# Reading a minibinder interface, mutant by mutant

The target is Cys-tRNA(Pro)/Cys-tRNA(Cys) deacylase from Sporosarcina: MAKKNKHIKTNAIRILESEGIPHTLLERDLTEEANAAADGGAEADVYKTLVTTAGTTRNYVFVIPVVCELDLKKAARAAGEKKLEMLPLKQLTDVTGYIRGGCSAIGMKKTLPTFLDISAQTKQSIYASAGKPGFQMKLSPKDYAKVTGAPFVELCK

The starting binder, 65 residues long: MSYKEKIERGLEKMMRILEKYGLDDVDEETVKKKVIAGYLAYSGESMEDLIFKDVLEEIEEERRR

A model of the two together, with the target as the first chain:
């Protein structure tokens, strides 16, 4: 049986398929929360992938609800850094291999330390970028954390 | 405020910035997609200045092609 939307083959999707991780691929034609709502999800179940820098060579990835704002002090503490800043968007593709609007913590061109907001820990499923603008994937946060090596941490303001 | 409402407000702000720079003839749906991409890539509303700066620069760069 062919998967819904199997016509995309991002690094994130290839990894999920190769590891046999259950997921649903959704093509976004609306906003992220509207797309999730059409699938029966809530706005709070939609997560964004934020890339930060501690300097020229150290980057950290934080996955938090789209309705929330990253607390950079909490993020720095989780990463063991004195201070973190948002990575300038012009550097995103060079660092991650993904373009803005399509960044996933799964399948970046090199493994970056990744942290998942504690809010995800109690959810059945979350929605996050599938690694290409206009596409989301739905999967369990336990599997997301396993694939990325991400601990669940308090990250939001 | 819902995420949808935040995006619509951000789009209104971005359209006013584009008008100030004489770039308000860019398709509004294109601008909306760029604004959404910015909110997905930055921490949130407190980073709007960075989001809008990046969107403006991208539109300016595309205009020069």
């Amino acid at each position: 049986m062919a998967k819904k939307n199997k016509h995309i083959k991002t690094n994130a999707i290839r990894i999920l398929e190769s590891e046999g991780i259950p997921h649903t691929l959704l093509e976004r034609d609306l906003t992220e929360e509207a797309n999730a709502a059409a699938d029966g999800g809530a706005e709070a179940d939609v997560y964004k992938t934020l890339v930060t820098t501690a300097g020229t060579t150290r980057n950290y990835v934080f996955v938090i609800p789209v309705v929330c704002e990253l607390d950079l002090k909490k993020a720095a503490r989780a990463a063991g850094e004195k201070k973190l800043e948002m990575l300038p968007l012009k550097q995103l593709t060079d660092v991650t291999g993904y373009i803005r609007g399509g960044c996933s913590a799964i399948g970046m061109k090199k493994t970056l330390p990744t942290f998942l907001d504690i809010s995800a820990q109690t959810k059945q499923s979350i929605y996050a970028s599938a690694g290409k603008p206009g596409f989301q994937m739905k999967l369990s946060p336990k599997d997301y954390a396993k694939v990325t090596g991400a601990p669940f941490v308090e990250l939001c303001k | 405020m819902s995420y949808k409402e935040k995006i619509e407000r951000g789009l209104e702000k971005m359209m006013r910035i584009l008008e100030k720079y004489g770039l308000d003839d860019v398709d509004e749906e294109t601008v909306k997609k760029k604004v959404i991409a910015g909110y997905l890539a930055y921490s949130g509303e407190s980073m709007e200045d960075l989001i809008f700066k990046d969107v403006l620069e991208e539109i300016e760069e595309e205009r020069r092609r």

The site combines a target loop around L30 and E33, strand residues K48 and L50, a hydrophobic patch at M86 and L89, and the charged R100. The binder meets it with three helices and the loop after helix 2. All structures and binding changes here are computed, and none has been checked by measurement.

Each mutant is built on, and compared with, the working design: the best one so far. Mutations are always in the binder, and target residues are labelled as such.

## 1. Y39W and D54A

Y39W with D54A: good idea or bad idea for binding?

Result: Bad idea; predicted binding drops sharply.

Y39 in helix 2 only grazes target K48, while D54 in helix 3 rests against target L89. With a larger ring at one and a shorter side chain at the other, no reliable pose emerges. Either could be responsible.

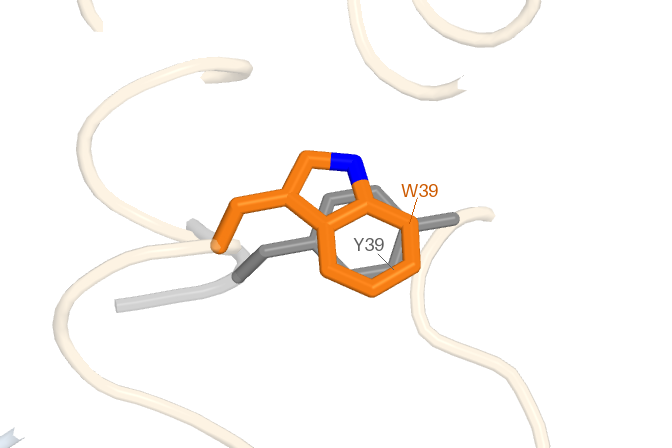
Y39W, with no target residue near enough to draw; close-ups show old side chains in gray, new ones in orange and target residues in blue. Here and below, any dashes link polar atoms that lie close in one sampled model; the text counts only contacts that most of the models share.

## 2. K4H and S46G

Suppose we swap in K4H and S46G. Is that an upgrade?

Result: Yes, a predicted upgrade.

In helix 1, K4 makes a backbone hydrogen bond to target E33; histidine both hydrogen-bonds to it and packs against it. In the loop, glycine gives up S46's hydrogen bonds to target E69. The ring's fit or the loop's new freedom may help. Both mutations join the working design.

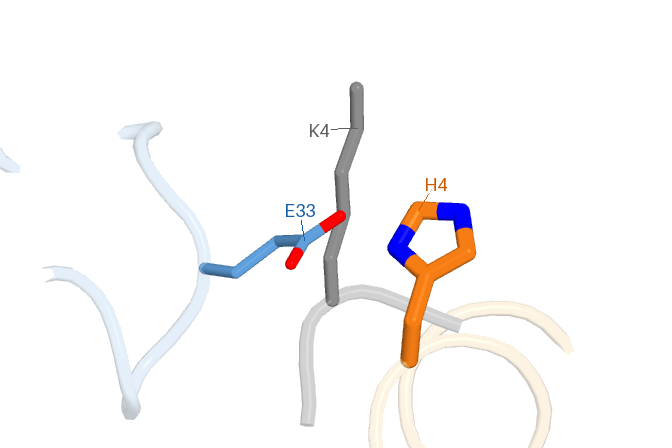
K4H beside target E33.

## 3. A41L and E58S

Does binding get worse or better with A41L and E58S?

Result: Much worse, the prediction says.

A41 in helix 2 sits against target L89, and E58 in helix 3 forms a salt bridge with target R100. Leucine may crowd the first spot, and serine removes the charge at the second. The mutant has no dependable pose.

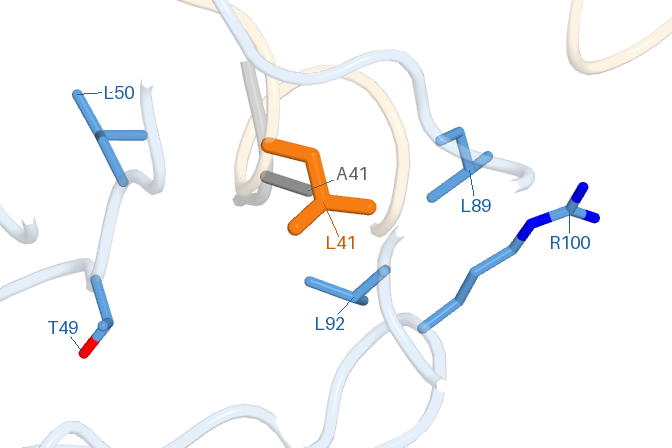
A41L among target L50, L89 and R100.

## 4. I36V and E58K

Pick the word for binding with I36V and E58K: stronger or weaker?

Result: Neither; about equal in the model.

The smaller valine in helix 2 trades target T31 for target L30. Lysine puts a positive charge near target R100, but binder D54 picks up a salt bridge there, perhaps compensating. Neither mutation is kept.

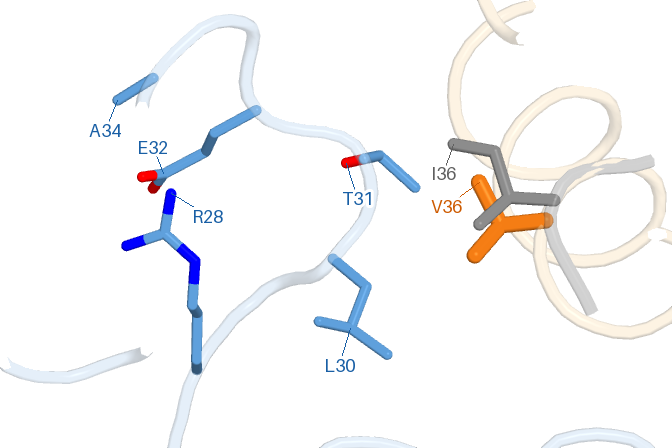
I36V near target L30 and T31.

## 5. D54N

Is D54N a good idea or a bad one?

Result: Neither, really. Predicted binding holds steady.

Here D54 only brushes target L89 and R100. Neutral asparagine packs against that leucine, while binder A41 loses its contact with it. The charge seems dispensable, and the working design stays unchanged.

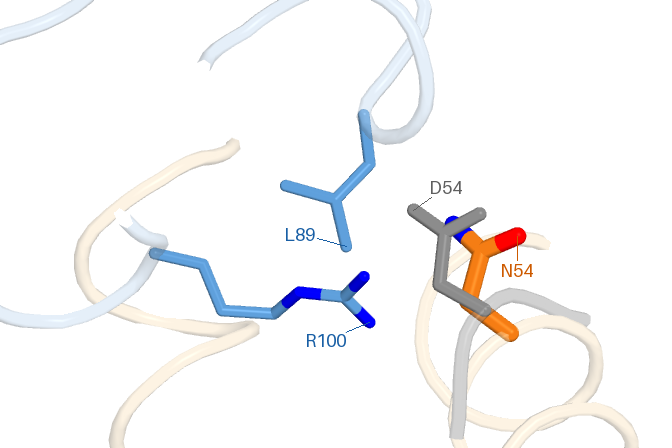
D54N beside target L89 and R100.

## 6. Y3L and V55M

Would swapping in Y3L and V55M be an upgrade?

Result: No, a large predicted downgrade.

In helix 1, leucine keeps tyrosine's contact with target V66 and adds target N35. Position 55 in helix 3 has no lasting target contact either way. The contacts don't explain the drop; ring shape or the binder's own packing may matter.

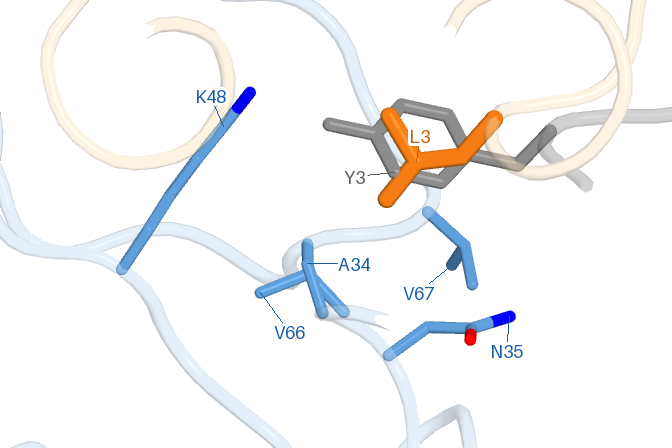
Y3L near target N35 and V66.

## 7. Y3F and R9E

With Y3F and R9E, does binding get worse or better?

Result: Better, by prediction.

Phenylalanine keeps the ring but drops the hydroxyl. It stays on target V66, and adds packing and a backbone hydrogen bond with target E43. Position 9, also in helix 1, makes no steady target contact before or after.

Elsewhere, binder H4, I7 and K32 engage target T31, L30 and D29, respectively. Helix 1 may be seated better, though neither mutation can claim sole credit. Both carry forward.

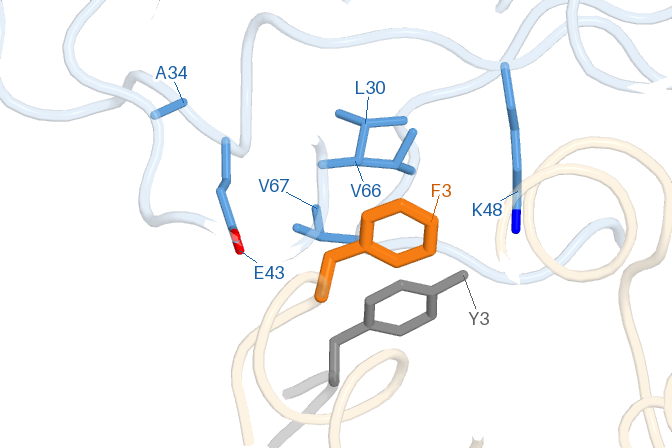
Y3F near target E43 and V66.

## 8. L40F and A41P

Stronger or weaker with L40F and A41P?

Result: Far weaker, as modelled.

L40 in helix 2 nestles against target L30 and G101, while A41 skims target L50, M86 and L89. Phenylalanine adds bulk, and proline can disrupt a helix. Together they leave no convincing pose.

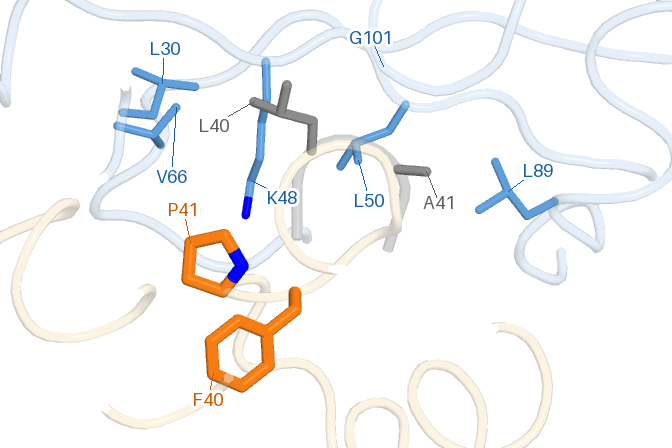
L40F and A41P laid onto the earlier design's pose, near target L30, L50, L89 and G101.

## 9. F3Y and S43G

F3Y plus S43G: good move or bad?

Result: Bad move; expected binding falls steeply.

Restoring tyrosine loses the backbone hydrogen bond to target E43. In the loop, S43 packs on target L50 and hydrogen-bonds to target L70's backbone; glycine loses both, making a backbone bond to target K48 instead. The pose shifts, possibly because the serine was an anchor.

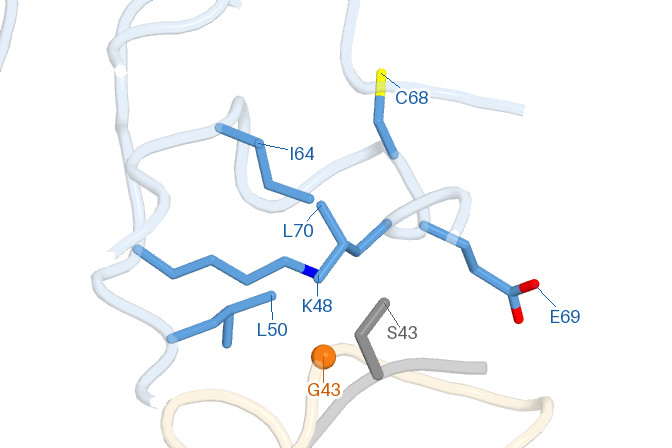
S43G near target K48, L50 and L70.

## 10. Y42L

Suppose we try Y42L. Is it an upgrade?

Result: No, a major downgrade in the prediction.

Y42 in the loop covers target M86, P88 and L89, and hydrogen-bonds to that leucine's backbone. With leucine at 42, no trustworthy pose remains. Being hydrophobic is apparently not enough; the broad ring, its hydroxyl or both seem necessary.

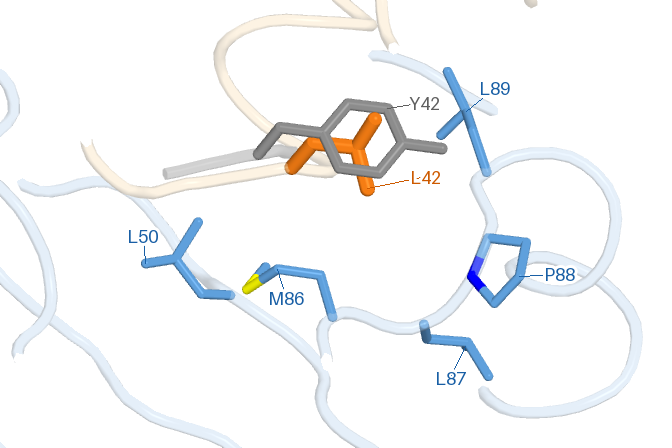
Y42L laid onto the earlier design's pose, beside target M86, P88 and L89.

## 11. S43D

Can you tell whether binding to the target gets worse or better with S43D?

Result: Much worse, going by the prediction.

Aspartate keeps serine's contacts and adds a salt bridge to target K48. But it also presses against target E69, and binder H4 and I7 lose packing on the target loop. A negative charge between a glutamate and a leucine may cost more than the bridge repays.

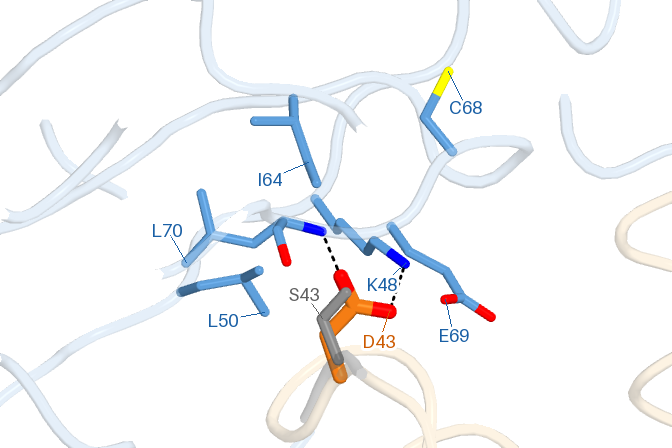
S43D among target K48, L50, E69 and L70.

## 12. E58L

Which word fits binding with E58L: stronger or weaker?

Result: Weaker, the model suggests.

Leucine replaces the salt bridge to target R100 with simple packing, and binder H4 and I7 lose contacts too. The charge pair probably helps, though mutant 4 tolerated its loss when binder D54 stepped in.

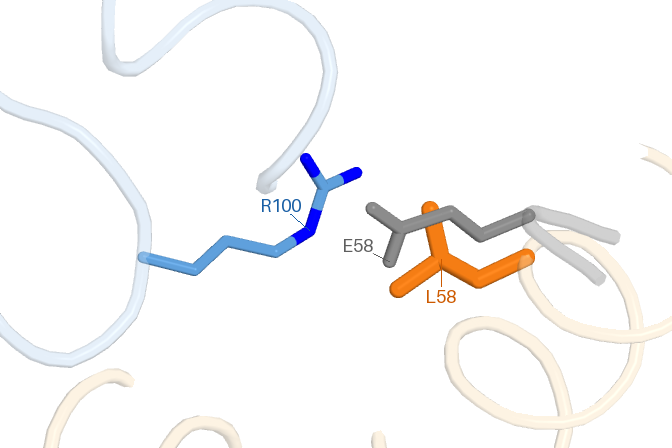
E58L beside target R100.

## 13. L40A and S43A

Are L40A and S43A a good idea or a bad one?

Result: Bad idea; predicted affinity plunges.

One alanine shortens the side chain lying on target L30 and G101. The other removes the hydroxyl beside target L70's backbone. No clear pose survives, and the two effects can't be separated.

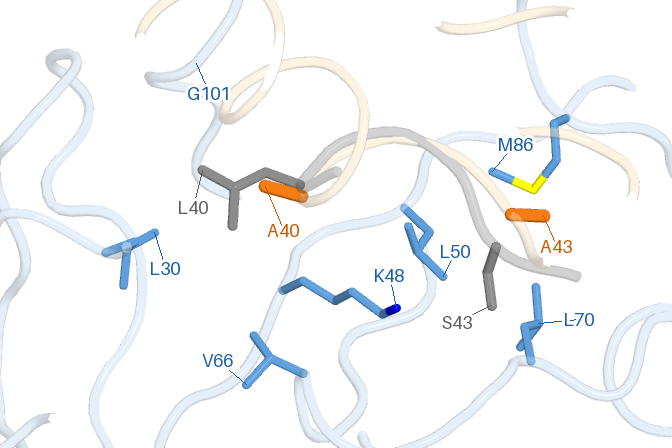
L40A and S43A laid onto the earlier design's pose, near target L30, L50, L70 and G101.

## 14. A41M

Say we swap in A41M. An upgrade?

Result: No, a predicted downgrade.

Methionine turns alanine's light touch into packing on target L89, L92 and C103. Meanwhile, binder H4 and I7 lose contacts. The extra bulk may nudge the whole binder out of place.

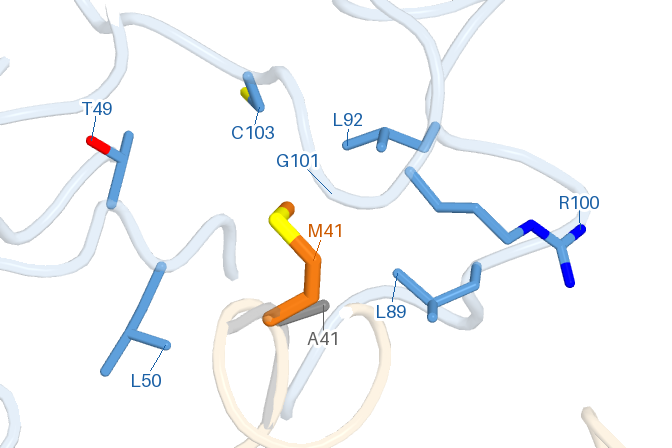
A41M among target L89, L92 and C103.

## 15. A41G

Is binding worse or better with A41G?

Result: Better, according to the prediction.

Like alanine, glycine hardly touches target L50, M86 and L89. However, binder Y39 and Y42 gain backbone hydrogen bonds to target K48. Losing the methyl group may let the end of helix 2 settle closer, consistent with larger residues faring poorly here. A41G enters the working design.

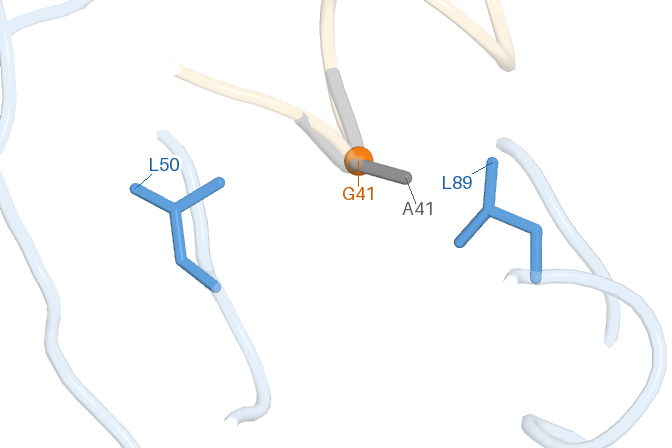
A41G near target L50 and L89.

## 16. A37V and Y42M

A37V with Y42M: stronger or weaker?

Result: Predicted to be far weaker.

Valine adds branching where A37, in helix 2, meets target R100. Methionine removes the ring and hydroxyl serving the target's M86–L89 patch. The pose becomes unreliable, echoing Y42L, although valine may contribute.

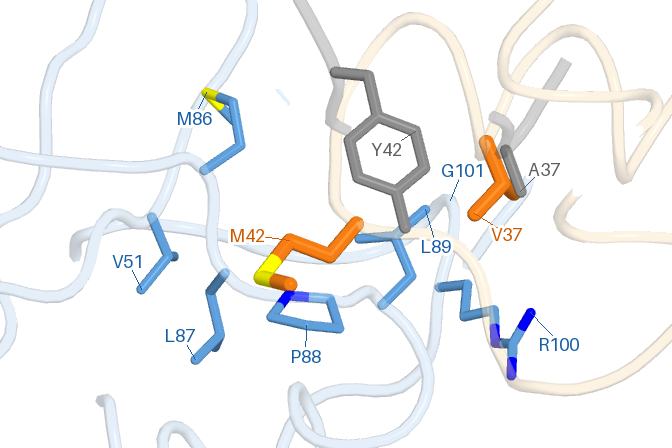
A37V and Y42M laid onto the earlier design's pose, near target M86, P88, L89 and R100.

## 17. A37F and L40V

Good idea or bad: A37F with L40V?

Result: Bad; computed binding drops a long way.

A large ring replaces the methyl against target R100, and valine shortens the reach toward target L30 and G101. No credible pose emerges. Crowding, lost packing or both could explain it.

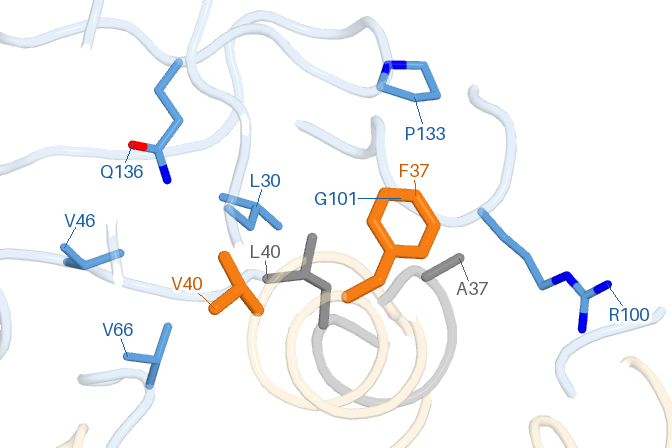
A37F and L40V near target L30, R100 and G101.

## 18. L40Q and E58W

Would L40Q and E58W upgrade binding?

Result: No, the model gives a severe downgrade.

Polar glutamine only skims the surface around target G101 and loses leucine's packing on target L30. Tryptophan gives up the salt bridge to target R100 and finds no steady partner. Both losses plausibly count.

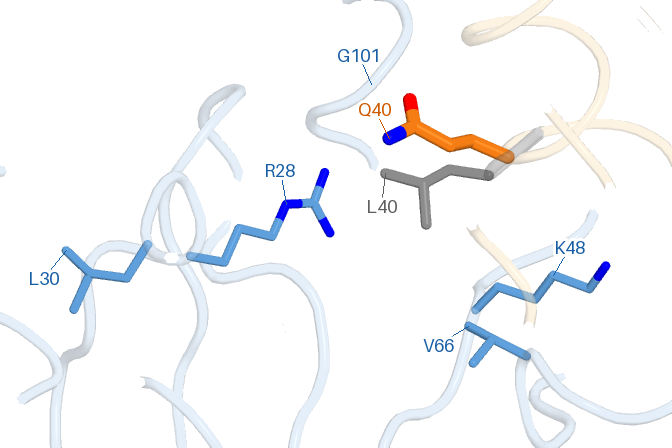
L40Q near target L30, K48 and G101.

## 19. G38Y

Does binding get worse or better with G38Y?

Result: Far worse, in the prediction.

G38 in helix 2 just brushes target L89. Tyrosine packs on target L89 and R100 and hydrogen-bonds to the arginine, but binder H4 and I7 lose contacts. As with A41M, added bulk may unseat helix 1.

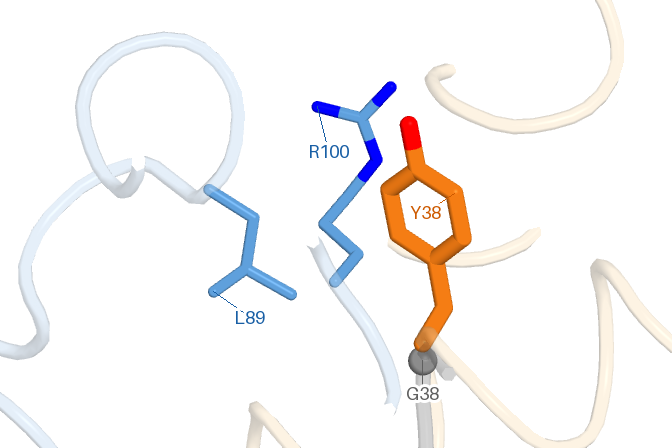
G38Y beside target L89 and R100.

## The best design

Mutant 15 is the overall best, carrying Y3F, K4H, R9E, A41G and S46G. It has a confidently modelled interface and is predicted to bind far better than the start.

Its sequence: MSFHEKIEEGLEKMMRILEKYGLDDVDEETVKKKVIAGYLGYSGEGMEDLIFKDVLEEIEEERRR

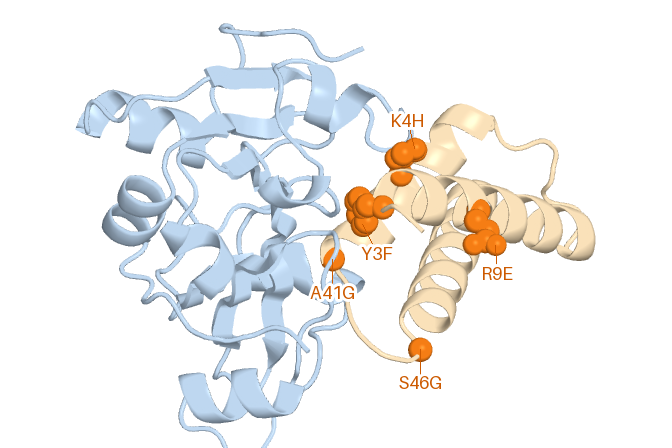
The final complex, with the target in pale blue, the binder in pale orange and side chains that differ from the start as orange spheres.

## What this target wants

The predictions favor tyrosine at binder position 42, covering the target's M86–L89 patch, and a small, neutral serine at 43, bonding to target L70's backbone. Leucine at 40 suits target L30 and G101, though its replacements all came paired with other mutations.

Along that face of helix 2, they favor small residues: glycine at 38 and 41, and probably alanine at 37. In helix 1, the preferred arrangement has F3 on target V66, H4 against target T31–E33 and E43, and I7 on target L30 and T31. An acidic partner for target R100, here E58, also appears useful.

Avoid bulk at 38 and 41, negative charge at 43, and aliphatic substitutes for Y42. Judge any new contact by the whole interface, since several mutants gain locally, lose contacts in helix 1 and are predicted to bind worse.